Successive variants of a nanobody against orotate phosphoribosyltransferase

The target is orotate phosphoribosyltransferase from a Gammaproteobacteria bacterium.

Target sequence: MLAQQVLEFGQFTLKSGRRSPYFFNLGAIDSGDGIRRLGSAYAERLRRLGYVFDVIAGPAYKGIPIAVSTSIDMAATGHPVGVAYNRKERKEHGEGGVLVGMPLAQRKVVIVDDVLTAGTAVLELARLVREAGGHLVAVLVALDRQEYIEGGTQTALETISGELSVPVESIAGLNDVVRCIKNDPKYHEILTELANYQHAHCRVIE

Starting nanobody: EVQLVESGGGLVQAGGSLRLSCVASGITIKNDFMAWYRQPPGNERDWVATIWRAFLNYADSVKGRFTVSRDNAKNTLYLQMNSLEPEDTATYYCWDHRRFIWGQGTLVTVSS

The predicted pose of the binder on its target:
Amino acid sequence: MLAQQVLEFGQFTLKSGRRSPYFFNLGAIDSGDGIRRLGSAYAERLRRLGYVFDVIAGPAYKGIPIAVSTSIDMAATGHPVGVAYNRKERKEHGEGGVLVGMPLAQRKVVIVDDVLTAGTAVLELARLVREAGGHLVAVLVALDRQEYIEGGTQTALETISGELSVPVESIAGLNDVVRCIKNDPKYHEILTELANYQHAHCRVIE
Amino acid sequence: EVQLVESGGGLVQAGGSLRLSCVASGITIKNDFMAWYRQPPGNERDWVATIWRAFLNYADSVKGRFTVSRDNAKNTLYLQMNSLEPEDTATYYCWDHRRFIWGQGTLVTVSS
């Protein structure tokens, strides 16, 4: 249900110029129930991943609702954590603004965000977390497209993971999307296009 | 109790090789983001190498000489150190990012 709301299939041109048989848009989630379900998905993924952390941080702006909704779900299930995010205003501080929420000194922080293409917002928040004396544990995003960046041998998630020196995890990868729709007659035509796309552009994840 | 225990350190001549081991107990390290760090005498702890799933990354000072690997059956992280230089003298630490824990370290001394 939630995945159907955010995934579109067809012919799309990505910002890189690459043609894609699908498009992922968390912006399509615009209700309280949708945001609740999204936060529940992030919280469940974090529980299964097993990282030890104290605070969920979300970069402005799309990461903030995700961080808040995830923390609410965790509190409701007996695992309360702090929440933090950044402002983008720069009057008294460097780019990325001032941290808001739980103080981060000596705390373990997970960053959550929707999609990680260039990672600018995540990289900026990670810098702020570390400057505040926090310990970045991981980044969690909704989808890993599993595709190599153009001209490279690394995916976007791998590239950002190397820059941050922490794991960049996802709720789902493209393999999971294919598995989910594999037996649904509605998507039969698209499965061949997705398989060709995977073969041409994507890393196999173990 | 969760532990990381390093071994394999010792005295070696410049140009020589050592293989460090980090045995994990109380957790399974398969696919974990793990790293080797080193602390030269009187200095801060420096990053050496990282393994996460199939992704490997190395500090510039050790590229081509050091190789990080993992044996899931033995729940052990390795650092193969070749062409050792006196500048590689340090206490080497294993780190598991998922649990945010360090090992106790193993001393490597490279003589000229």
């Amino acid at each position: 249900m939630l995945a159907q709301q955010v995934l579109e299939f067809g012919q799309f041109t990505l910002k890189s110029g690459r043609r894609s048989p699908y498009f992922f848009n968390l912006g399509a989630i615009d209700s309280g129930d949708g945001i609740r379900r999204l936060g529940s998905a992030y919280a469940e993924r974090l529980r299964r991943l097993g990282y030890v952390f104290d605070v969920i941080a979300g970069p402005a702006y799309k990461g903030i609702p995700i961080a808040v909704s995830t923390s609410i779900d965790m509190a409701a299930t007996g695992h309360p954590v702090g929440v933090a995010y950044n402002r983008k205003e720069r009057k008294e501080h460097g780019e990325g603004g001032v941290l808001v929420g739980m103080p981060l000194a000596q705390r373990k922080v997970v960053i959550v965000d929707d999609v990680l293409t260039a990672g600018t917002a995540v990289l900026e928040l990670a810098r702020l977390v570390r400057e505040a004396g926090g310990h970045l544990v991981a980044v969690l995003v909704a989808l890993d497209r599993q595709e190599y960046i153009e001209g490279g041998t690394q995916t976007a998630l791998e590239t950002i993971s190397g820059e941050l020196s922490v794991p960049v995890e996802s709720i789902a990868g493209l393999n999971d999307v294919v598995r989910c729709i594999k037996n649904d007659p509605k998507y039969h035509e698209i499965l061949t296009e997705l398989a060709n796309y995977q073969h041409a552009h994507c890393r196999v994840i173990e | 109790e969760v532990q990381l225990v390093e071994s394999g350190g010792g005295l070696v001549q410049a140009g020589g090789s050592l293989r460090l081991s980090c045995v994990a107990s109380g957790i399974t390290i398969k696919n974990d983001f793990m790293a080797w760090y080193r602390q030269p005498p009187g200095n801060e702890r420096d990053w050496v190498a990282t393994i996460w799933r199939a992704f490997l990354n190395y500090a510039d000072s050790v590229k081509g000489r050091f190789t990080v690997s993992r044996d899931n059956a033995k729940n052990t992280l390795y650092l193969q150190m070749n062409s050792l230089e006196p500048e590689d003298t340090a206490t080497y630490y294993c780190w598991d990012h998922r649990r945010f824990i360090w090992g106790q370290g193993t001393l490597v001394t490279v003589s000229s």

Every structure and every effect on binding described here is computed by a structure prediction model, and none has been measured. Nanobody residues are numbered sequentially along the chain shown.

1. The first variant carries three mutations in CDR2, p.Trp52Met + p.Phe55Val + p.Asn57Gln, and is compared with the starting design as the reference. Its predicted binding is weaker. In the reference, Trp52 packs against target Ser161, Pro167 and Val168, Phe55 covers target Gln154, Glu158 and Gly162, and Asn57 only grazes Gly162. The variant is not placed reliably, so its new contacts cannot be read. Methionine and valine offer less surface than the aromatic rings they replace, which may contribute.

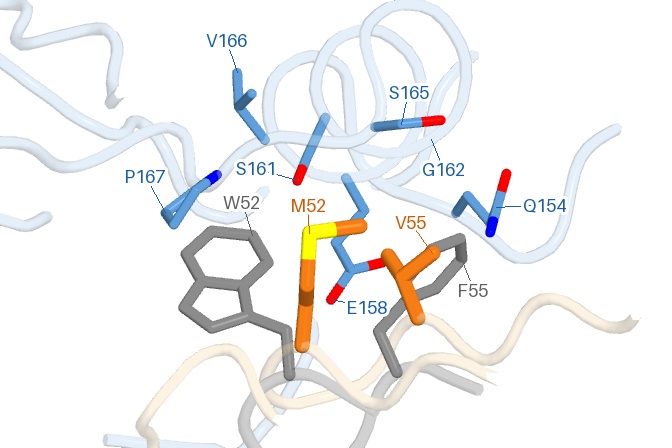
Close-up of p.Trp52Met and p.Phe55Val near target residues Glu158, Ser161 and Pro167, with the old side chains in gray, the new ones in orange and the target's residues in blue. The close-ups each come from a single predicted structure, whose polar contacts are dashed; the discussion ignores those that don't recur across predictions.

2. The next variant combines p.Lys30Ser in CDR1 with p.Phe55Leu in CDR2. It ranks level with the reference, which stays unchanged. Residue 30 has no lasting contact with the target as either lysine or serine. Phe55 lies against target Gln154, Glu158 and Gly162, whereas Leu55 rests on target Ser161. Both side chains are hydrophobic, which probably explains why the exchange is tolerated.

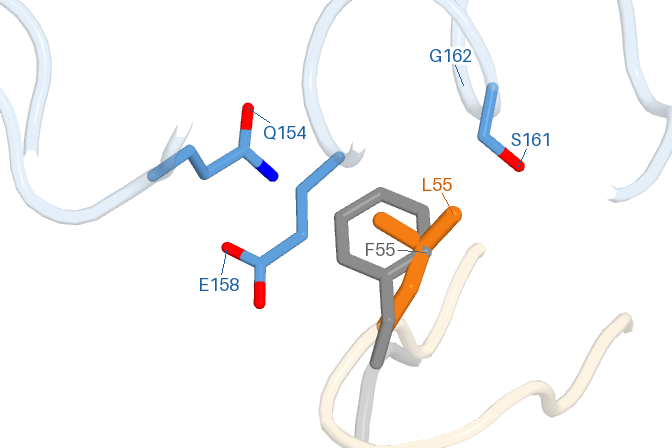
Close-up of p.Phe55Leu with target residues Gln154, Glu158, Ser161 and Gly162.

3. This variant pairs p.Phe33Ser in CDR1 with p.Arg98Leu in CDR3. It ranks far worse than the reference. Phe33 normally packs on target Ser165, Val166 and Pro167, while the Arg98 side chain hydrogen-bonds to the backbone of target Leu49 and lies along Gly50 and Tyr51. No trustworthy pose emerges for the variant. Serine is too small and polar to replace the phenylalanine ring, and leucine has no charge or hydrogen-bonding group, so either change could plausibly be costly; the pair does not separate them.

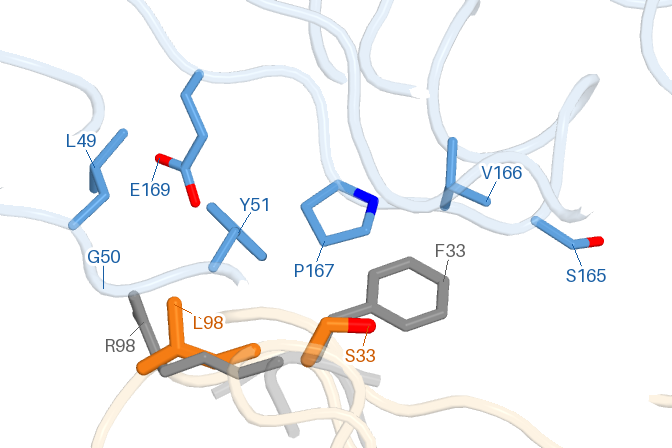
Close-up of p.Arg98Leu and p.Phe33Ser with target residues Leu49, Gly50, Tyr51, Val166 and Pro167.

4. Three mutations come together here: p.Asn31Arg + p.Phe33His in CDR1 and p.Phe100Trp in CDR3. Predicted affinity falls. In the reference, Asn31 makes only marginal contact with target Glu206, Phe33 packs on target Ser165, Val166 and Pro167, and Phe100 sits against target Lys108, His135 and Val137. The variant's placement is too uncertain to show what replaces these contacts. Histidine is more polar than phenylalanine, so it may suit the hydrophobic part of this patch less well, but the contributions of the three mutations remain unresolved.

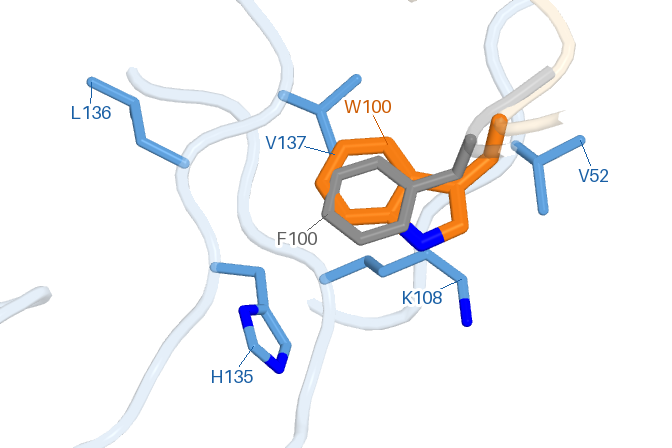
Close-up of p.Phe100Trp with target residues Val52, Lys108, His135, Leu136 and Val137.

5. Starting again from the original design, this variant has p.Lys30Ser + p.Phe55Leu + p.His97Gln, the last in CDR3. It outperforms the reference in silico by a large margin, and all three mutations are carried forward. Both His97 and Gln97 use their side chains to hydrogen-bond to the backbone of target Leu136 and Val137. Gln97 still packs on Val137 and Pro167 but gives up Val166. Since the first two mutations alone leave the ranking level in variant 2, the gain points to p.His97Gln, at least in their company. The listed contacts do not explain its size.

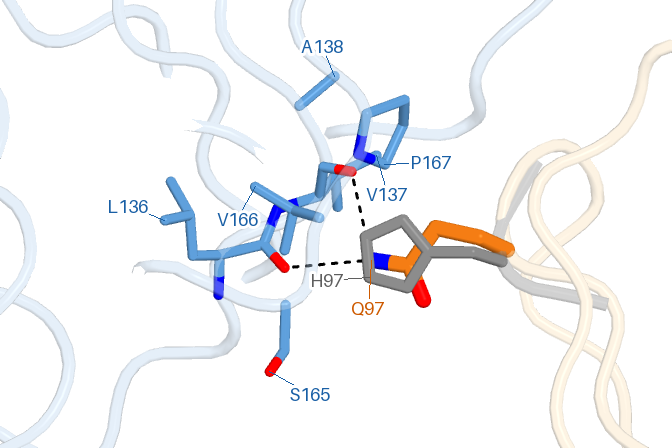
Close-up of p.His97Gln with target residues Leu136, Val137, Val166 and Pro167.

6. The new reference now receives p.Phe33Asp in CDR1 with p.Arg99Met + p.Phe100Tyr in CDR3. Predicted binding is much weaker. Phe33 packs on target Ser165, Val166 and Pro167, Arg99 scarcely meets target Val52, and Phe100 covers target Lys108, His135 and Val137. The variant has no dependable pose. A negative charge in place of the Phe33 ring is a likely problem beside Val166 and Pro167, although the other two mutations cannot be excluded.

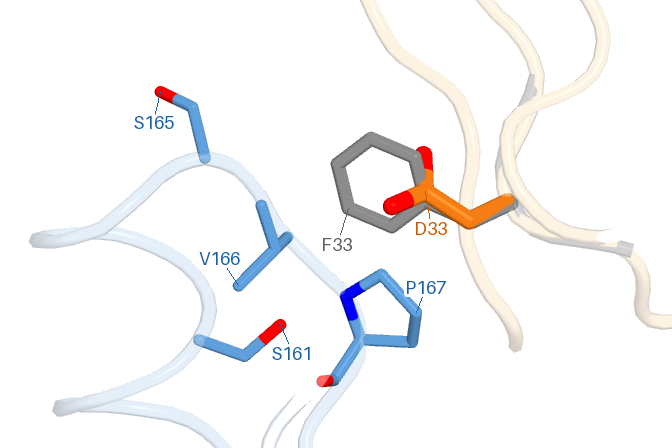
Close-up of p.Phe33Asp, with the variant laid onto the earlier design's pose, near target residues Ser161, Ser165, Val166 and Pro167.

7. This variant joins p.Phe33Tyr in CDR1 to p.Arg98Ala in CDR3. It ranks worse than the reference. Tyr33 keeps the packing on target Ser165, Val166 and Pro167, and its side chain adds hydrogen bonds to the backbone of Ser165 and Val166. At position 98, the backbone-to-backbone hydrogen bond with target Val52 survives, but Ala98 touches only Tyr51 where Arg98 also covers Gly50. Arg99 compensates in part with a side-chain hydrogen bond to the backbone of target Leu49. The short, uncharged alanine is the more likely weak point, though the pair leaves this open.

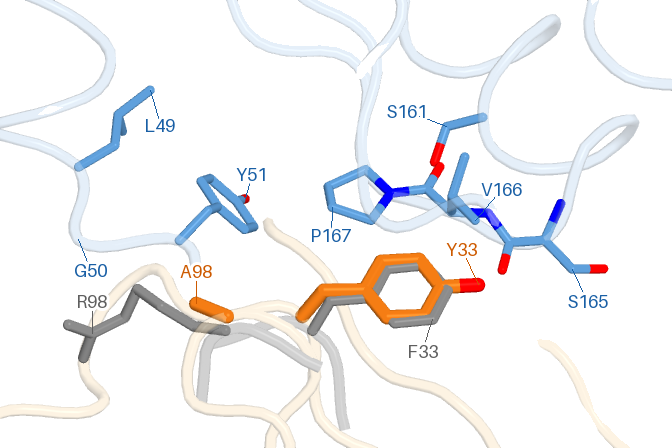
Close-up of p.Phe33Tyr and p.Arg98Ala with target residues Gly50, Tyr51, Ser165, Val166 and Pro167.

8. Two CDR3 mutations are made together, p.Arg98Lys + p.Phe100Trp. The pair is predicted to improve binding, and both mutations enter the reference. Lys98 gains a side-chain hydrogen bond to the backbone of target Leu49 and packs on that residue as well as on Gly50 and Tyr51, while the backbone link to Val52 persists. Trp100 touches the same target residues as Phe100: Lys108, His135 and Val137. Its larger aromatic surface may help, but the gain cannot be divided between the two positions.

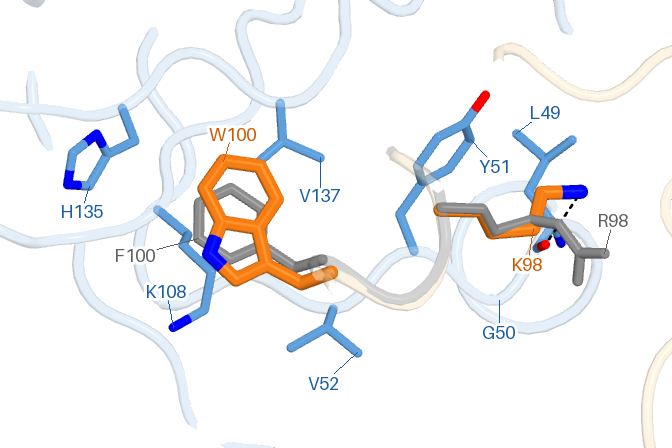
Close-up of p.Arg98Lys and p.Phe100Trp with target residues Leu49, Tyr51, Lys108, His135 and Val137.

9. One mutation is placed in each loop: p.Phe33Thr in CDR1, p.Leu55Tyr in CDR2 and p.Lys98Leu in CDR3. The variant underperforms the reference in silico by a wide margin. At stake are Phe33's packing on target Ser165, Val166 and Pro167, Leu55's contact with target Glu158, and Lys98's contacts with target Leu49, Gly50, Tyr51 and Val52. None can be followed in the variant, whose pose is unreliable. Leucine cannot replace lysine's side-chain hydrogen bond to Leu49, one probable loss among three changes.

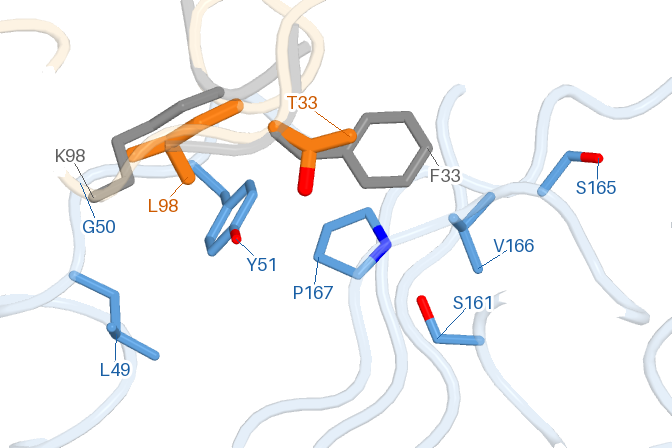
Close-up of p.Lys98Leu and p.Phe33Thr, with the variant laid onto the earlier design's pose, near target residues Leu49, Tyr51, Val166 and Pro167.

10. This variant has p.Asp32His in CDR1 and p.Lys98Arg in CDR3, the second restoring the original arginine. Predicted affinity rises, and both mutations are carried forward. Residue 32 has no steady contact before or after. Arg98 preserves every contact of Lys98 with target Leu49, Gly50, Tyr51 and Val52, and adds a salt bridge with target Glu169. This pairing of opposite charges is the visible candidate for the gain, though a contribution from His32 cannot be ruled out.

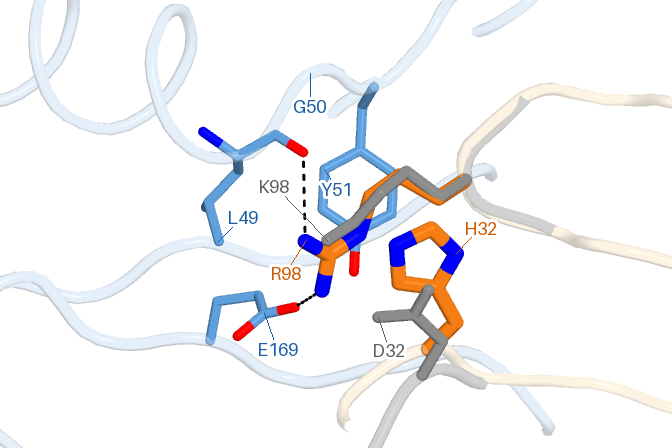
Close-up of p.Lys98Arg and p.Asp32His with target residues Leu49, Gly50, Tyr51 and Glu169.

11. Two neighbors in CDR3 change, p.Gln97Asn + p.Arg98Lys. The variant ranks far worse. Asn97 hydrogen-bonds only to the backbone of target Val137, losing the bond to Leu136 and the packing on Pro167. Lys98 lacks the salt bridge with target Glu169 but holds its other contacts, and Leu55 no longer touches target Gln154. Lys98 already served in an earlier, strongly ranked reference, so the shorter side chain of Asn97 is the likelier main cost; that reference had Asp32, however, so the comparison is not exact.

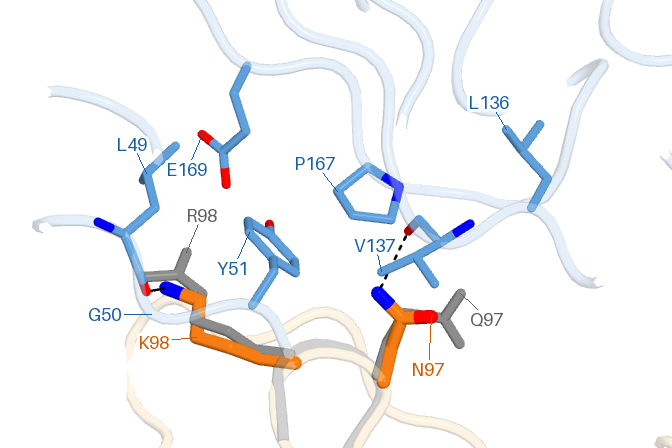
Close-up of p.Arg98Lys and p.Gln97Asn with target residues Leu49, Leu136, Val137, Pro167 and Glu169.

12. The mutations here are p.Arg53Trp in CDR2 and p.Gln97Leu + p.Trp100Gln in CDR3. Predicted binding is far weaker than the reference's. Trp53 finds no lasting contact where Arg53 forms a salt bridge with target Glu169. Leu97 packs on target Tyr51, Val137 and Pro167 but loses both hydrogen bonds to the backbone of Leu136 and Val137. Gln100 retains only Lys108 from the patch that Trp100 shares with His135 and Val137. Lost charge pairing, hydrogen bonding and aromatic surface all plausibly contribute, in unknown proportions.

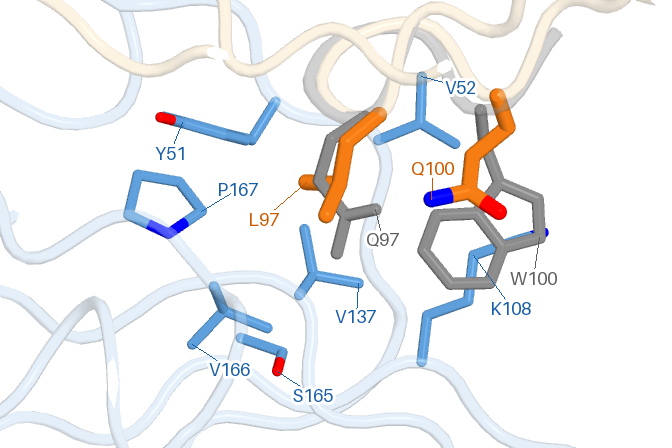
Close-up of p.Gln97Leu and p.Trp100Gln with target residues Tyr51, Lys108, Val137 and Pro167.

13. This variant carries p.Arg53Lys in CDR2 and p.Arg98Tyr in CDR3. It is predicted to impair binding severely. Lys53 keeps the salt bridge with target Glu169. Tyr98 instead hydrogen-bonds to target Tyr51 and Glu169 and retains the backbone link to Val52, but loses the side-chain bond to the Leu49 backbone, the packing on Gly50 and the salt bridge. Trp52 gains contact with target Ser161 and Val168, while Leu55 leaves Gln154. Loss of the positive charge at position 98 is the likelier cause, without being isolated.

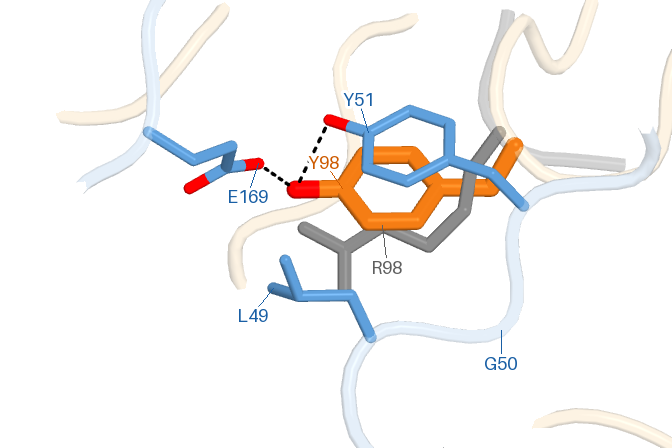
Close-up of p.Arg98Tyr with target residues Leu49, Gly50, Tyr51 and Glu169.

14. Adjacent CDR2 residues change in p.Trp52Leu + p.Arg53Tyr. Predicted affinity drops sharply. Trp52 hydrogen-bonds to target Ser161 and packs on Pro167 and Glu169; Leu52 turns to Ser165, Val166 and Pro167. Tyr53 packs on Pro167 in place of Arg53's salt bridge with Glu169. Phe33 loses Ser165, and Leu55 loses Gln154 and Glu158. New contacts from Gln97 to Val137, Arg98 to Tyr51 and Trp100 to Val52 do not offset the change. Neither replacement can supply the positive charge that faces Glu169, a probable part of the loss.

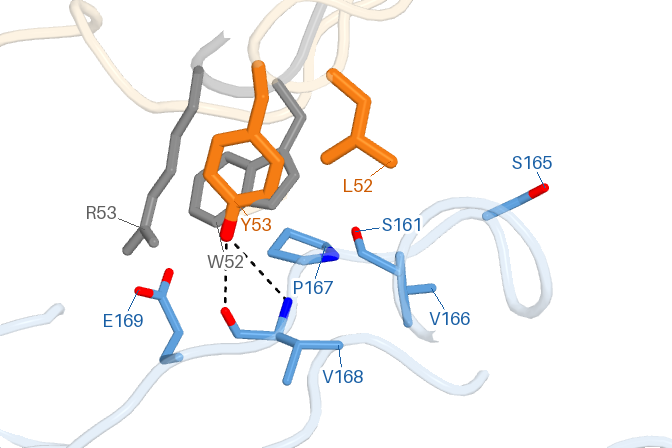
Close-up of p.Trp52Leu and p.Arg53Tyr with target residues Ser161, Val166, Pro167 and Glu169.

15. In CDR3, p.Arg99Asn is combined with p.Trp100Phe. The variant ranks worse than the reference. Arg99 makes only fringe contact with target Gly50 and Val52, and Asn99 keeps just a trace of the latter. Phe100 packs on the same three target residues as Trp100, namely Lys108, His135 and Val137. The contacts therefore explain little; phenylalanine's smaller aromatic surface is one possible factor.

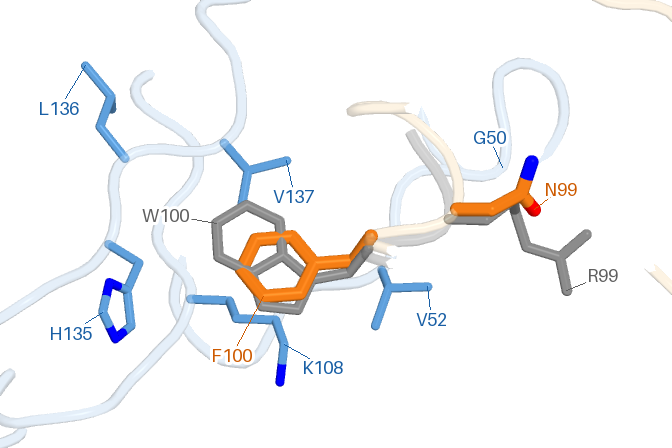
Close-up of p.Trp100Phe and p.Arg99Asn with target residues Gly50, Val52, Lys108, His135 and Val137.

16. Glycine is introduced twice, as p.Phe33Gly in CDR1 and p.Arg53Gly in CDR2. The result is much weaker predicted binding. The reference uses Phe33 to pack on target Ser165, Val166 and Pro167, and Arg53 to form a salt bridge with target Glu169. Glycine has no side chain with which to do either, which plausibly explains the fall, although the variant's own pose is not dependable.

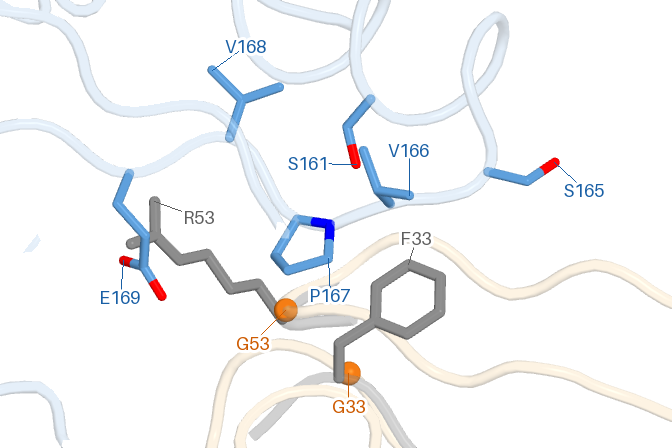
Close-up of p.Phe33Gly and p.Arg53Gly, with the variant laid onto the earlier design's pose, near target residues Ser165, Val166, Pro167 and Glu169.

17. This variant unites p.Phe33Asn in CDR1 with p.Arg98Gly in CDR3. It falls far behind the reference in silico. Asn33 touches only Pro167 of the three target residues that Phe33 covers, and Gly98 keeps nothing but the backbone bond to Val52. Elsewhere, Trp52 exchanges Glu169 for Ser161 and Val168, Gln97 loses Pro167, and Trp100 loses Val137. Arg99 gains a side-chain hydrogen bond to the Leu49 backbone. The removal of both a hydrophobic ring and a charged side chain probably outweighs that gain.

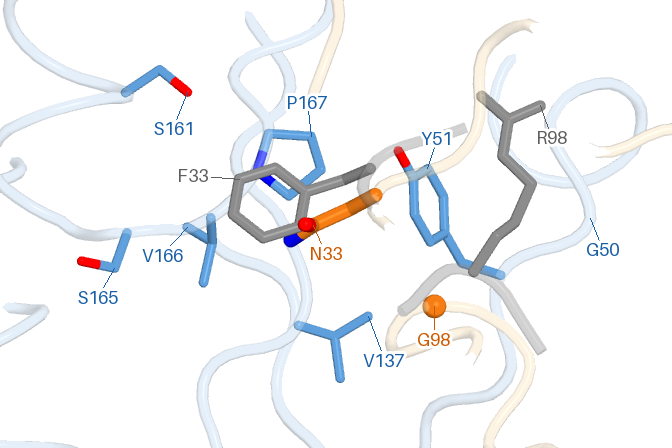
Close-up of p.Arg98Gly and p.Phe33Asn with target residues Gly50, Tyr51, Val166 and Pro167.

18. The variant contains p.Arg53His in CDR2 and p.Gln97Phe + p.Arg99Ile in CDR3. It ranks far worse than the reference. Arg53 pairs with target Glu169, Gln97 hydrogen-bonds to the backbone of target Leu136 and Val137, and Arg99 lies at the margin near Gly50 and Val52. The model offers no firm placement for the replacements. Phenylalanine cannot form Gln97's side-chain hydrogen bonds, a likely but unisolated cost.

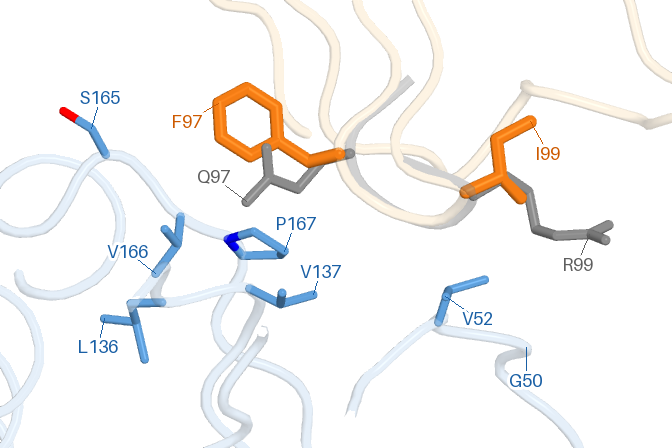
Close-up of p.Gln97Phe and p.Arg99Ile with target residues Val52, Leu136, Val137 and Pro167.

The best design overall is variant 10, which ranks far better than the starting nanobody. It differs by p.Lys30Ser + p.Asp32His + p.Phe55Leu + p.His97Gln + p.Phe100Trp, with Arg98 back in its original form.

Final nanobody: EVQLVESGGGLVQAGGSLRLSCVASGITISNHFMAWYRQPPGNERDWVATIWRALLNYADSVKGRFTVSRDNAKNTLYLQMNSLEPEDTATYYCWDQRRWIWGQGTLVTVSS

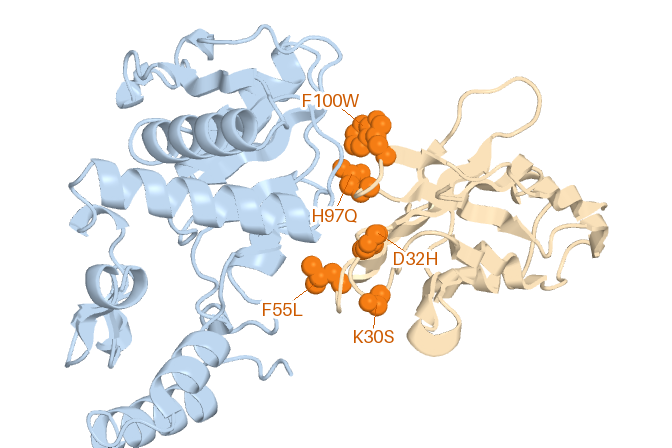
The whole final complex, with the target in pale blue, the nanobody in pale orange and the side chains that differ from the start as orange spheres.

What this target wants from a binder

The predictions favor a nanobody that combines hydrophobic packing with well-placed polar and positive groups. At position 33, phenylalanine suits the patch formed by target Ser165, Val166 and Pro167. Every variant that replaces it ranks lower, always alongside other mutations; small, polar or acidic residues are best avoided, while tyrosine keeps the packing and remains less clearly judged.

Position 97 favors glutamine, whose side chain reaches the backbone of target Leu136 and Val137. Histidine makes the same hydrogen bonds yet ranks lower, and asparagine, leucine and phenylalanine appear only in variants that rank far worse. Position 98 favors a long, positively charged side chain near target Leu49, Gly50, Tyr51 and Glu169. Arginine is the first choice and lysine a workable second, whereas leucine, alanine, tyrosine and glycine all occur in weaker variants.

At position 100, a broad aromatic side chain suits target Lys108, His135 and Val137. Tryptophan is favored and phenylalanine is usable, though neither is tested alone. In CDR2, the predictions favor keeping Trp52 against target Pro167 and a positive charge at position 53 facing target Glu169; the evidence for both comes from combined mutations. Position 55 accepts leucine or phenylalanine about equally, while valine and tyrosine are found only in weaker combinations. Positions 30, 32 and 99 have little or no steady contact in the reference designs, so they offer less guidance.